# Minibinder substitutions against an Actinomycetes uridine kinase

The target was uridine kinase from Actinomycetes.

Target sequence: MGGNGFSVGRDAEIAAARVMVVHTLAEWIVARCREWVVRVAVDGPDAAGKTTLADELAERIGGRGRPVIRAGVDAFHRPRAERRRRGELSPHGYFLDAFDYGALRRLLLDPLGPGGDRWYRTAAFDLRAESAVDTPADLAPADAVLLVDGVFLLRRELREHWDVSIFFGISPGESLRRALLRDVDLFGSPAAVRERYEARYLPAQEMYRRNAAPHERAHFLLDNTDPANPRILRSPA

Starting binder sequence: MHALTPSERELIDELFQVLIRHGFDDEADLDEFDRIVEEGDRSTDPRNFEDALRRIWRILRRFFRRLRAAEQ

Co-folded model of the target and the binder:
């Protein structure tokens, strides 16, 4: 049944709506100063479409002549023993222990920030292999745009590192619905997907909302609950 | 600014690609799309891009309605 189980007419509407959103975001980002690297956070809950949006932005920004560095917070996971220390399904464990924010700052954000030497790495850990990653650093062009997608990017430890921040949200119900379409193979069954989302991912996002207020702090607040009607609820002046 | 900028043309082209990918082939609307771009490239109206985009969105909405109607 087609790519999304909906009609061809709805697929076309969704595609057109995404073109408009990507254009708006890319235009604003490309207009930023070219004398230093612009660091962009694409934040949002699991299954919100963050990675797809970041990839679309990367293509558009690169097409306008700014080099793009793509990274994701998943490449900065902590080892299993550390991230599971509060239990396998703990929302506190997800929010507090899952990612090595020190490594993210040291290897990626600080080198590309004010006073940085622009020698960066985009990964410290391979979650699938459960092992450290030790690739050589690369030198960033001065006019590069860094696009990082992930959860919890506007937390206190990170929020001052971003030149542009996008919070890309969906309702908890829609997040779970998309996860049931996307993640069954990853977790083994629809029941396993539901268990992880309801016990861990959704409560962790609520903790994040209360702790860091990403919806209030992001430069762009997007509502993608209805993919045929994405809305930019707030943008910079 | 009067004429469509490269960024504005890119957006318009991407909207056109959405139409083409989904089977858009209405000859009158294709001609209108071409006219919108041609007029946008020559316009002296400060609202040029907004007007072009509005006209394009009317074409898009007509097409989406036809697609949904055909699917019953």
């Amino acid at each position: 049944m087609g790519g999304n189980g909906f009609s061809v007419g709805r697929d076309a509407e969704i595609a057109a709506a995404r073109v408009m959103v990507v254009h708006t975001l890319a235009e604003w980002i490309v207009a930023r100063c070219r004398e230093w690297v612009v660091r962009v956070a694409v934040d949002g809950p699991d299954a919100a479409g963050k990675t797809t949006l970041a990839d679309e932005l990367a293509e558009r920004i690169g097409g306008r002549g700014r080099p793009v560095i793509r990274a994701g917070v998943d490449a900065f996971h902590r080892p299993r023993a550390e991230r599971r220390r509060r239990g396998e399904l703990s929302p506190h464990g997800y929010f507090l222990d899952a990612f090595d924010y020190g490594a993210l700052r040291r290897l990626l954000l600080d080198p590309l920030g004010p006073g940085g030497d622009r020698w960066y790495r985009t990964a410290a850990f391979d979650l699938r292999a459960e092992s450290a990653v030790d690739t050589p650093a690369d030198l960033a062009p001065a006019d590069a745009v860094l696009l990082v997608d992930g959860v919890f990017l506007l937390r206190r430890e990170l929020r001052e590192h971003w030149d542009v921040s996008i919070f890309f949200g969906i309702s908890p119900g829609e997040s779970l619905r998309r996860a049931l379409l996307r993640d069954v193979d990853l977790f083994g069954s629809p029941a396993a997907v539901r268990e992880r989302y309801e016990a861990r991912y959704l409560p962790a996002q609520e903790m994040y909302r209360r702790n860091a207020a990403p919806h209030e702090r992001a430069h762009f607040l997007l509502d993608n609950t209805d993919p045929a009607n994405p809305r930019i609820l707030r943008s910079p002046a | 600014m009067h004429a469509l900028t490269p960024s504005e043309r890119e957006l318009i082209d991407e909207l056109f690609q959405v139409l083409i990918r989904h089977g858009f082939d209405d000859e009158a609307d294709l001609d209108e799309f071409d006219r919108i771009v041609e007029e946008g490239d020559r316009s002296t109206d400060p609202r040029n891009f907004e007007d072009a985009l509005r006209r394009i969105w009317r074409i898009l909405r007509r097409f989406f309605r036809r697609l949904r109607a055909a699917e019953q």

All structures and binding effects described here were computed, and none should be taken as an experimental result.

## Contacts along binder helices 1 and 3

Carrying L11V, F64L and L67Q, the binder was predicted to bind worse than the running best, then the starting design. Binder L11, in helix 1, had packed on target V19, M20 and H23. In helix 3, F64 had covered target A12, E13 and A16, and L67 had rested on target V8 and G9. The mutant had no reliable pose from which to read new contacts. Shrinking two hydrophobic side chains and making another polar probably reduced the buried nonpolar surface, but the loss could not be assigned to any one substitution. None was kept.

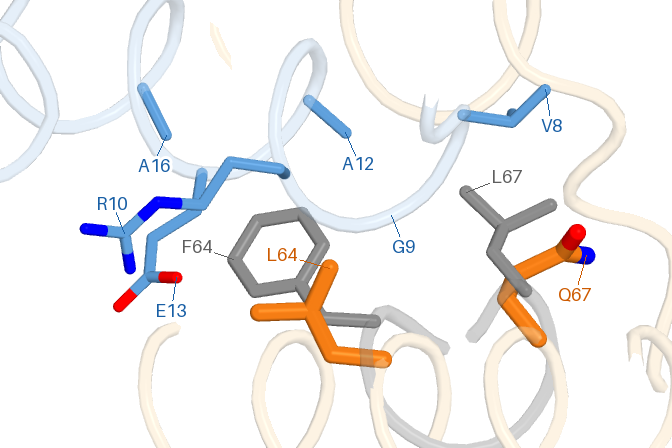
F64L and L67Q near target V8, G9, A12, E13 and A16, with old side chains in gray, new ones in orange and target residues in blue. These views use one predicted model apiece and draw its polar contacts as dashes; a bond that most other predictions lack is treated as absent in the text.

With E10L and R68K in place, predicted binding was stronger than for the running best. Binder E10, in helix 1, had formed salt bridges with target R60 and R64, whereas leucine only grazed R64. In helix 3, K68 preserved the arginine's salt bridge to target E13 and added packing on target G9. That closer fit may have helped, and the bridges from position 10 appeared dispensable, although neither substitution was tested alone. Both were carried forward.

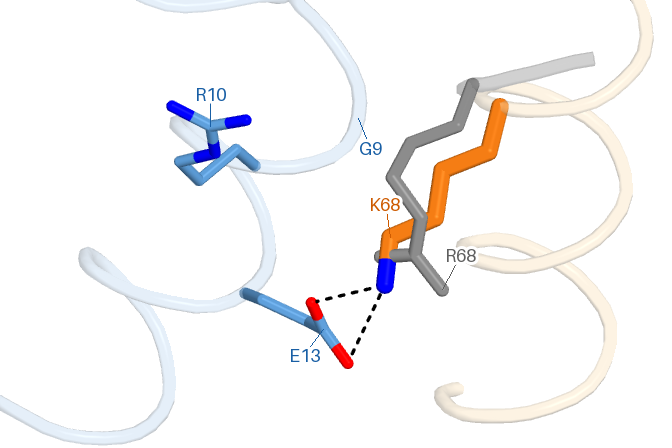
R68K beside target G9, R10 and E13.

Binding-wise, the L11F mutant was predicted to be severely impaired. The leucine had fitted against target V19, M20 and H23, and with phenylalanine the complex could not be modelled with confidence. As this was the only substitution, it suggested that a rigid ring suited the site poorly despite being hydrophobic. Leucine stayed.

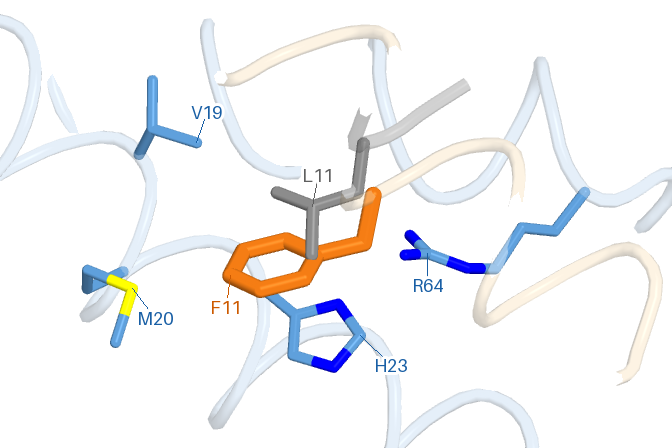
L11F among target V19, M20, H23 and R64.

Under L11M and H22Y, modelled binding was better. Binder M11 kept the packing on target M20 and H23 but not on V19, its flexible chain presumably adapting more easily than a ring. At the end of helix 1, H22 had touched only target A12, while tyrosine extended to V8 and D11 as well. Meanwhile, binder L67 lost its contact with target V8. The tyrosine's broader coverage was a plausible source of the gain, though methionine may have shared in it. This mutant became the running best.

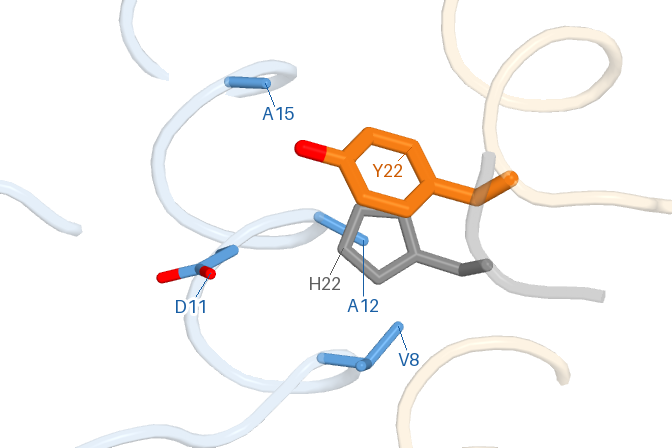
H22Y alongside target V8, D11, A12 and A15.

## Binder position 64 and target A12, E13 and A16

Under L10D and F64Y, the binder's predicted affinity moved sharply downward. Binder L10 had lain against target R64, and F64 against target A12, E13 and A16. No dependable pose emerged for the mutant. Aspartate seemed a reasonable neighbor for an arginine, whereas tyrosine brought a hydroxyl to a largely nonpolar contact, but this pair alone could not show which mattered. It was dropped.

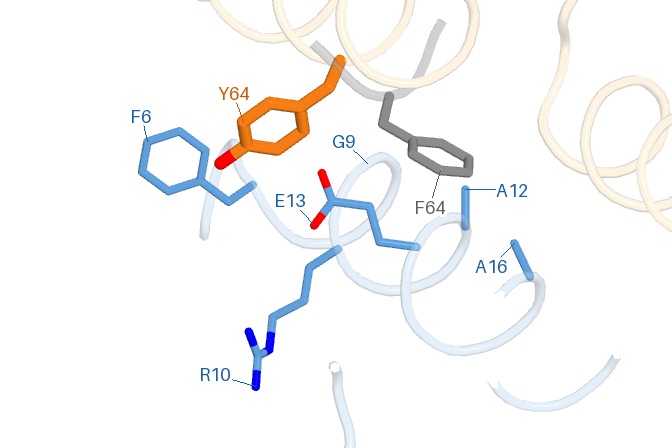
F64Y near target F6, G9, R10, A12, E13 and A16.

Carrying F24W, R61Q and F64Y, the binder was computed to bind far worse than the running best. Neither binder F24, in a loop, nor R61, in helix 3, had made a stable contact with the target, and the mutant's placement was again uncertain. Effects on the binder's own fold were possible, but suspicion fell on F64Y, the only substitution at an established contact. The running best was unchanged.

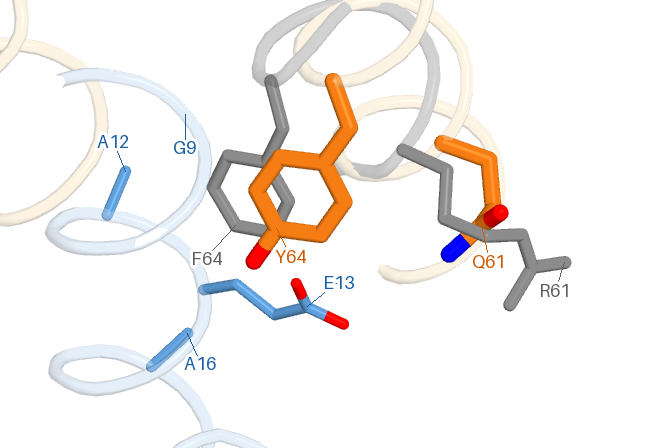
F64Y and R61Q, drawn with target G9, A12, E13 and A16.

With D29E and F64Y in place, binding was predicted to be much weaker than for the running best. Binder position 29, in helix 2, made no lasting target contact as either acid. This time the pose could be read: Y64 still packed on target A12 and E13 but had lost A16, while binder L67 regained target V8. The hydroxyl may have kept the ring from seating as phenylalanine did. Neither substitution was retained.

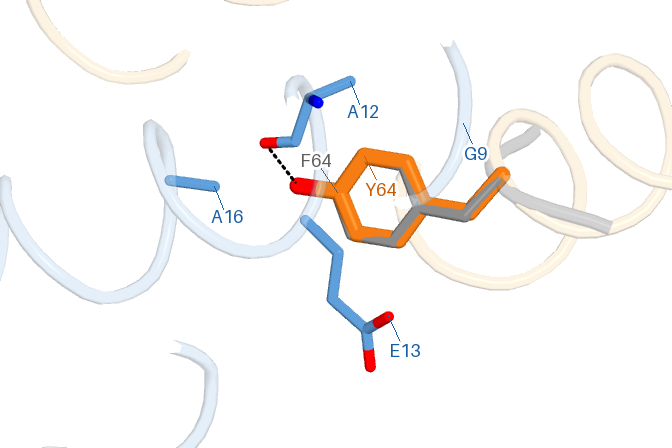
F64Y against target G9, A12, E13 and A16.

Binding-wise, the mutant with F64Y alone was heavily impaired in the prediction. The phenylalanine's packing on target A12, E13 and A16 gave way to an unresolved pose. This substitution was thus enough for a large loss, and could have accounted for the preceding three outcomes without their other changes. A hydroxyl needs both room and a hydrogen-bond partner when buried, and the alanine-lined surface probably lacked one or both. F64 stayed.

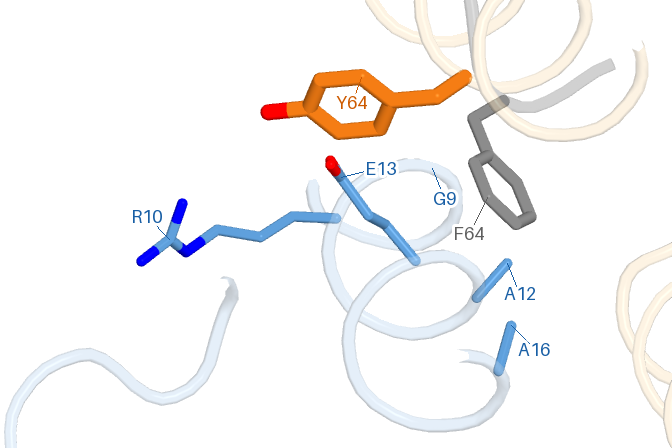
F64Y with target G9, R10, A12, E13 and A16.

## Charged positions around the hydrophobic face

Under E14K and L67I, computed binding was far worse. Binder E14, in helix 1, had packed on target V19 and R60 and formed salt bridges with R60 and R64, while binder L67 had touched target G9. The mutant could not be placed reliably. Lysine would have exchanged attraction to those arginines for repulsion, the likelier explanation, although the branched isoleucine might also have disturbed helix 3. Both were discarded.

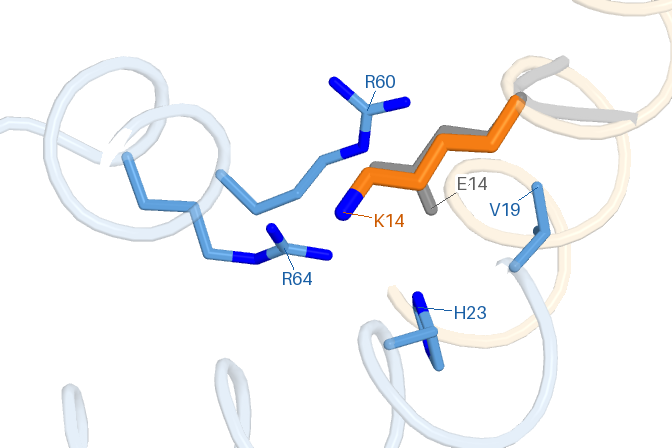
E14K laid onto the earlier design's pose, near target V19, H23, R60 and R64.

Under L10Y and E71K, the modelled affinity fell steeply. Binder Y10 packed on target R64 much as leucine had. The clearer change came at the end of helix 3, where E71 had packed on target S7 and V8 and hydrogen-bonded to S7 and the backbone of V8 and G9. Lysine held none of these contacts, and new packing of binder K68 on target F6 did not make up the difference. Backbone NH groups at the start of a helix welcome a carboxylate, which lysine cannot mimic, so losing this cap was the probable cause. The pair was not kept.

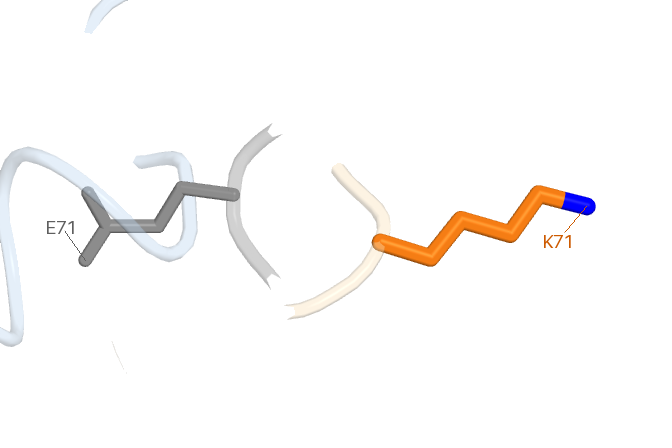
E71K, with the old binder laid onto the new pose and no target residue close enough to be drawn.

Carrying P6E, L10D and W57K, the binder was predicted to bind better than the running best. In helix 1, position 6 had no stable target contact before or after, and D10 gave up the leucine's packing on target R64 without forming a steady replacement. In helix 3, W57 had covered target A16 and M20, whereas lysine packed only on M20. Binder M11 shifted from target M20 to V19, and L15 gained packing on M20. These contacts did not clearly explain the gain, though the added acids may have complemented the target's arginines at a distance. All three substitutions were carried forward, L10D now without the F64Y that had accompanied it earlier.

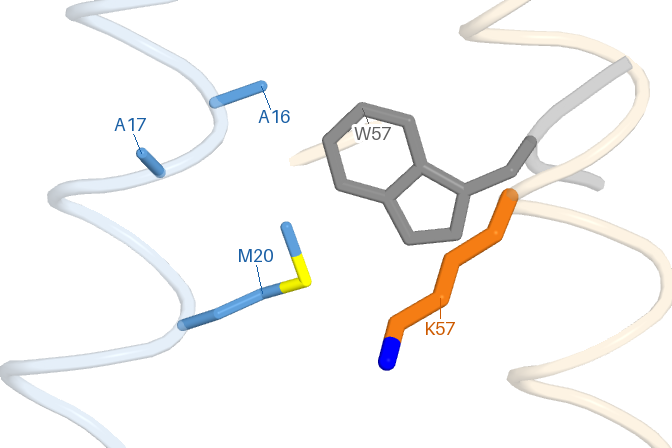
W57K beside target A16, A17 and M20.

## The surface around target V19 and M20

With L53F in place, predicted binding was weaker than for the running best. Binder L53, in helix 3, had only brushed target M20. Phenylalanine packed on it more fully, but binder V18 lost its contact with target A16. The larger ring may have improved its own contact at the expense of the fit of helix 1. Leucine was retained.

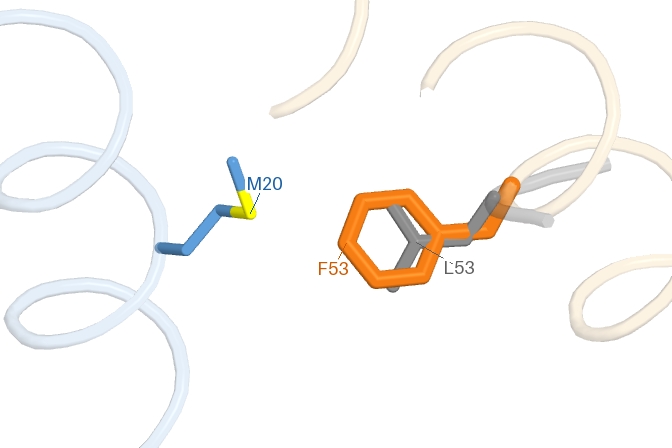
L53F next to target M20.

Binding-wise, the M11F mutant was impaired according to the model. Binder M11 had packed on target V19 and H23, and phenylalanine touched both and added M20, so the contacts did not account for the loss. Phenylalanine had now fared worse than both leucine and methionine here, which suggested that a side chain's shape and flexibility mattered more than how much it touched. M11 stayed.

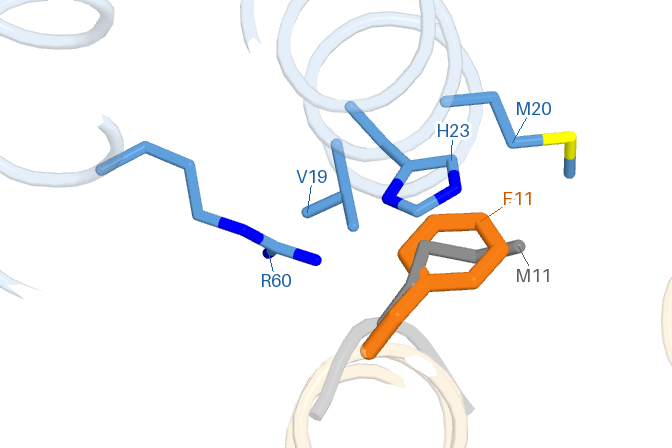
M11F among target V19, M20, H23 and R60.

Under L15Y and V18T, binding was predicted to be much worse. In the middle of helix 1, binder L15 had packed on target A16, V19 and M20, and V18 on target A15 and A16. The mutant yielded no trustworthy pose. Both substitutions brought hydroxyls to a nonpolar patch, and tyrosine added bulk, so either could have been responsible. Neither was kept.

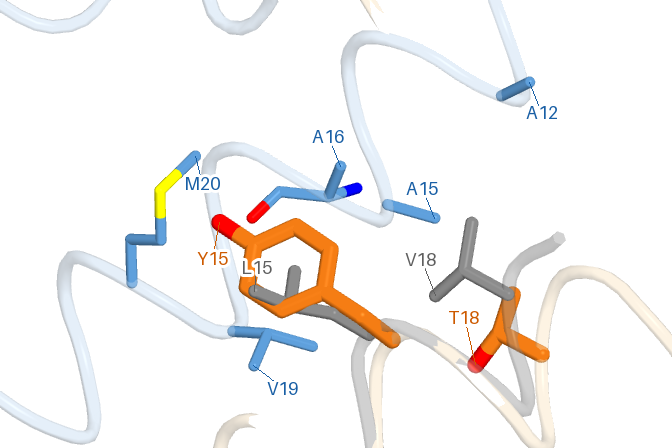
V18T and L15Y laid onto the earlier design's pose, with target A12, A15, A16, V19 and M20.

Under L60M, the binder's computed affinity moved upward. Binder L60, in helix 3, had made only a glancing contact with target A16, and methionine lightly touched both A16 and M20. Binder M11 also moved from target V19 back to M20. The longer, unbranched chain may have filled space near M20 without crowding its neighbors. This mutant became the running best.

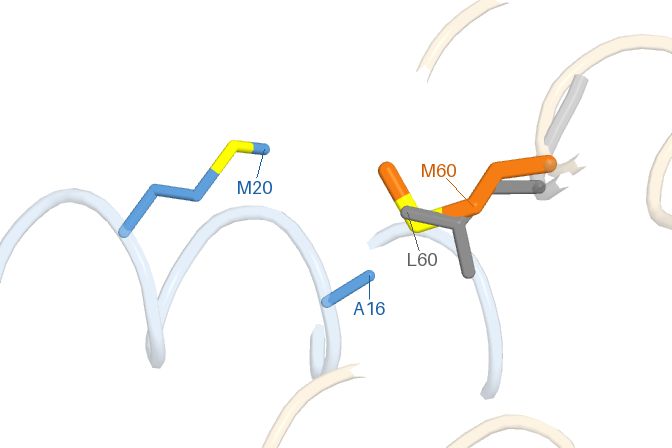
L60M near target A16 and M20.

Carrying E14D and L15Y, the binder was expected to bind far worse than the running best. Binder E14 had packed on target V19 and formed a salt bridge with target R60, and L15 had sat on target A16, V19 and M20. The mutant's pose was too uncertain to interpret. Aspartate kept the charge but may have been too short to reach R60, and tyrosine may again have crowded the patch. L15Y was never tested alone, so the two effects remained unseparated. The pair was dropped.

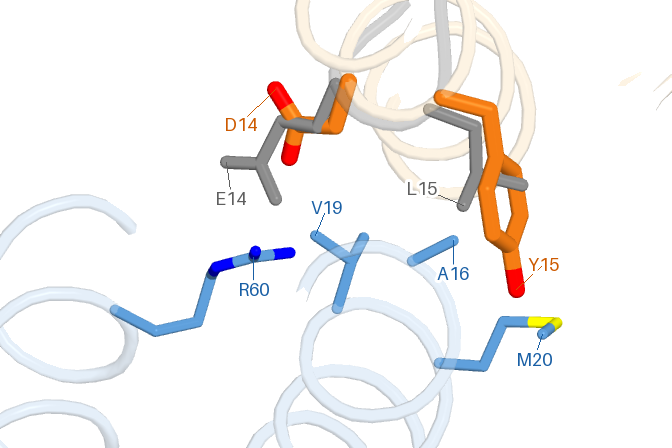
L15Y and E14D laid onto the earlier design's pose, near target A16, V19, M20 and R60.

## The interface as a whole

The best design overall was the L60M mutant, which differed from the start by P6E, E10D, L11M, H22Y, W57K, L60M and R68K. It was predicted to bind far better than the starting design, with a confidently modelled interface. In that model, binder D10 formed a salt bridge with target R64, and binder S7 hydrogen-bonded to target E27.

Final binder sequence: MHALTESERDMIDELFQVLIRYGFDDEADLDEFDRIVEEGDRSTDPRNFEDALRRIKRIMRRFFRRLKAAEQ

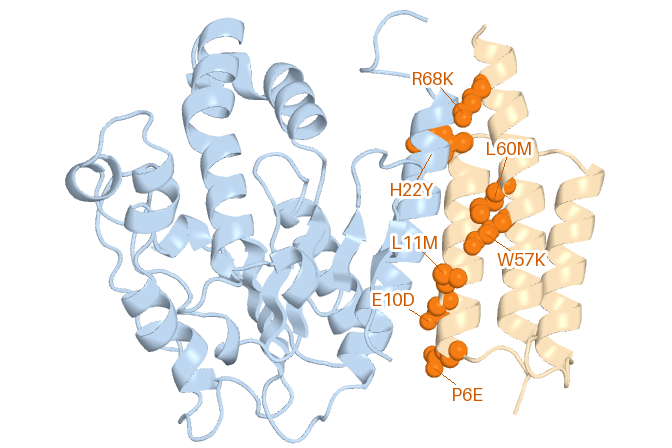
The whole final complex, with the target in pale blue, the binder in pale orange and side chains that differ from the start as orange spheres.

The predictions favored a closely fitted nonpolar face over the target helix bearing A12, A15, A16, V19 and M20. On the binder, this meant phenylalanine at 64, the aliphatic L15 and V18, and a flexible methionine at 60. Methionine at 11 and tyrosine at 22, favored as a pair, extended the coverage to target H23 on one side and V8 and D11 on the other.

Around that face, the models favored E14 opposite target R60, K68 opposite target E13, and E71 capping the target backbone at V8 and G9. Binder position 10 accepted either leucine or an acid, and position 57 did not need tryptophan.

The clearest things to avoid were tyrosine at binder position 64 and phenylalanine at 11 or 53, each of which lowered predicted binding on its own. Lysine at 14 or 71, aspartate at 14, tyrosine at 15, threonine at 18 and smaller hydrophobic residues at 11 or 64 also appeared unfavorable, though they were tested only alongside other substitutions.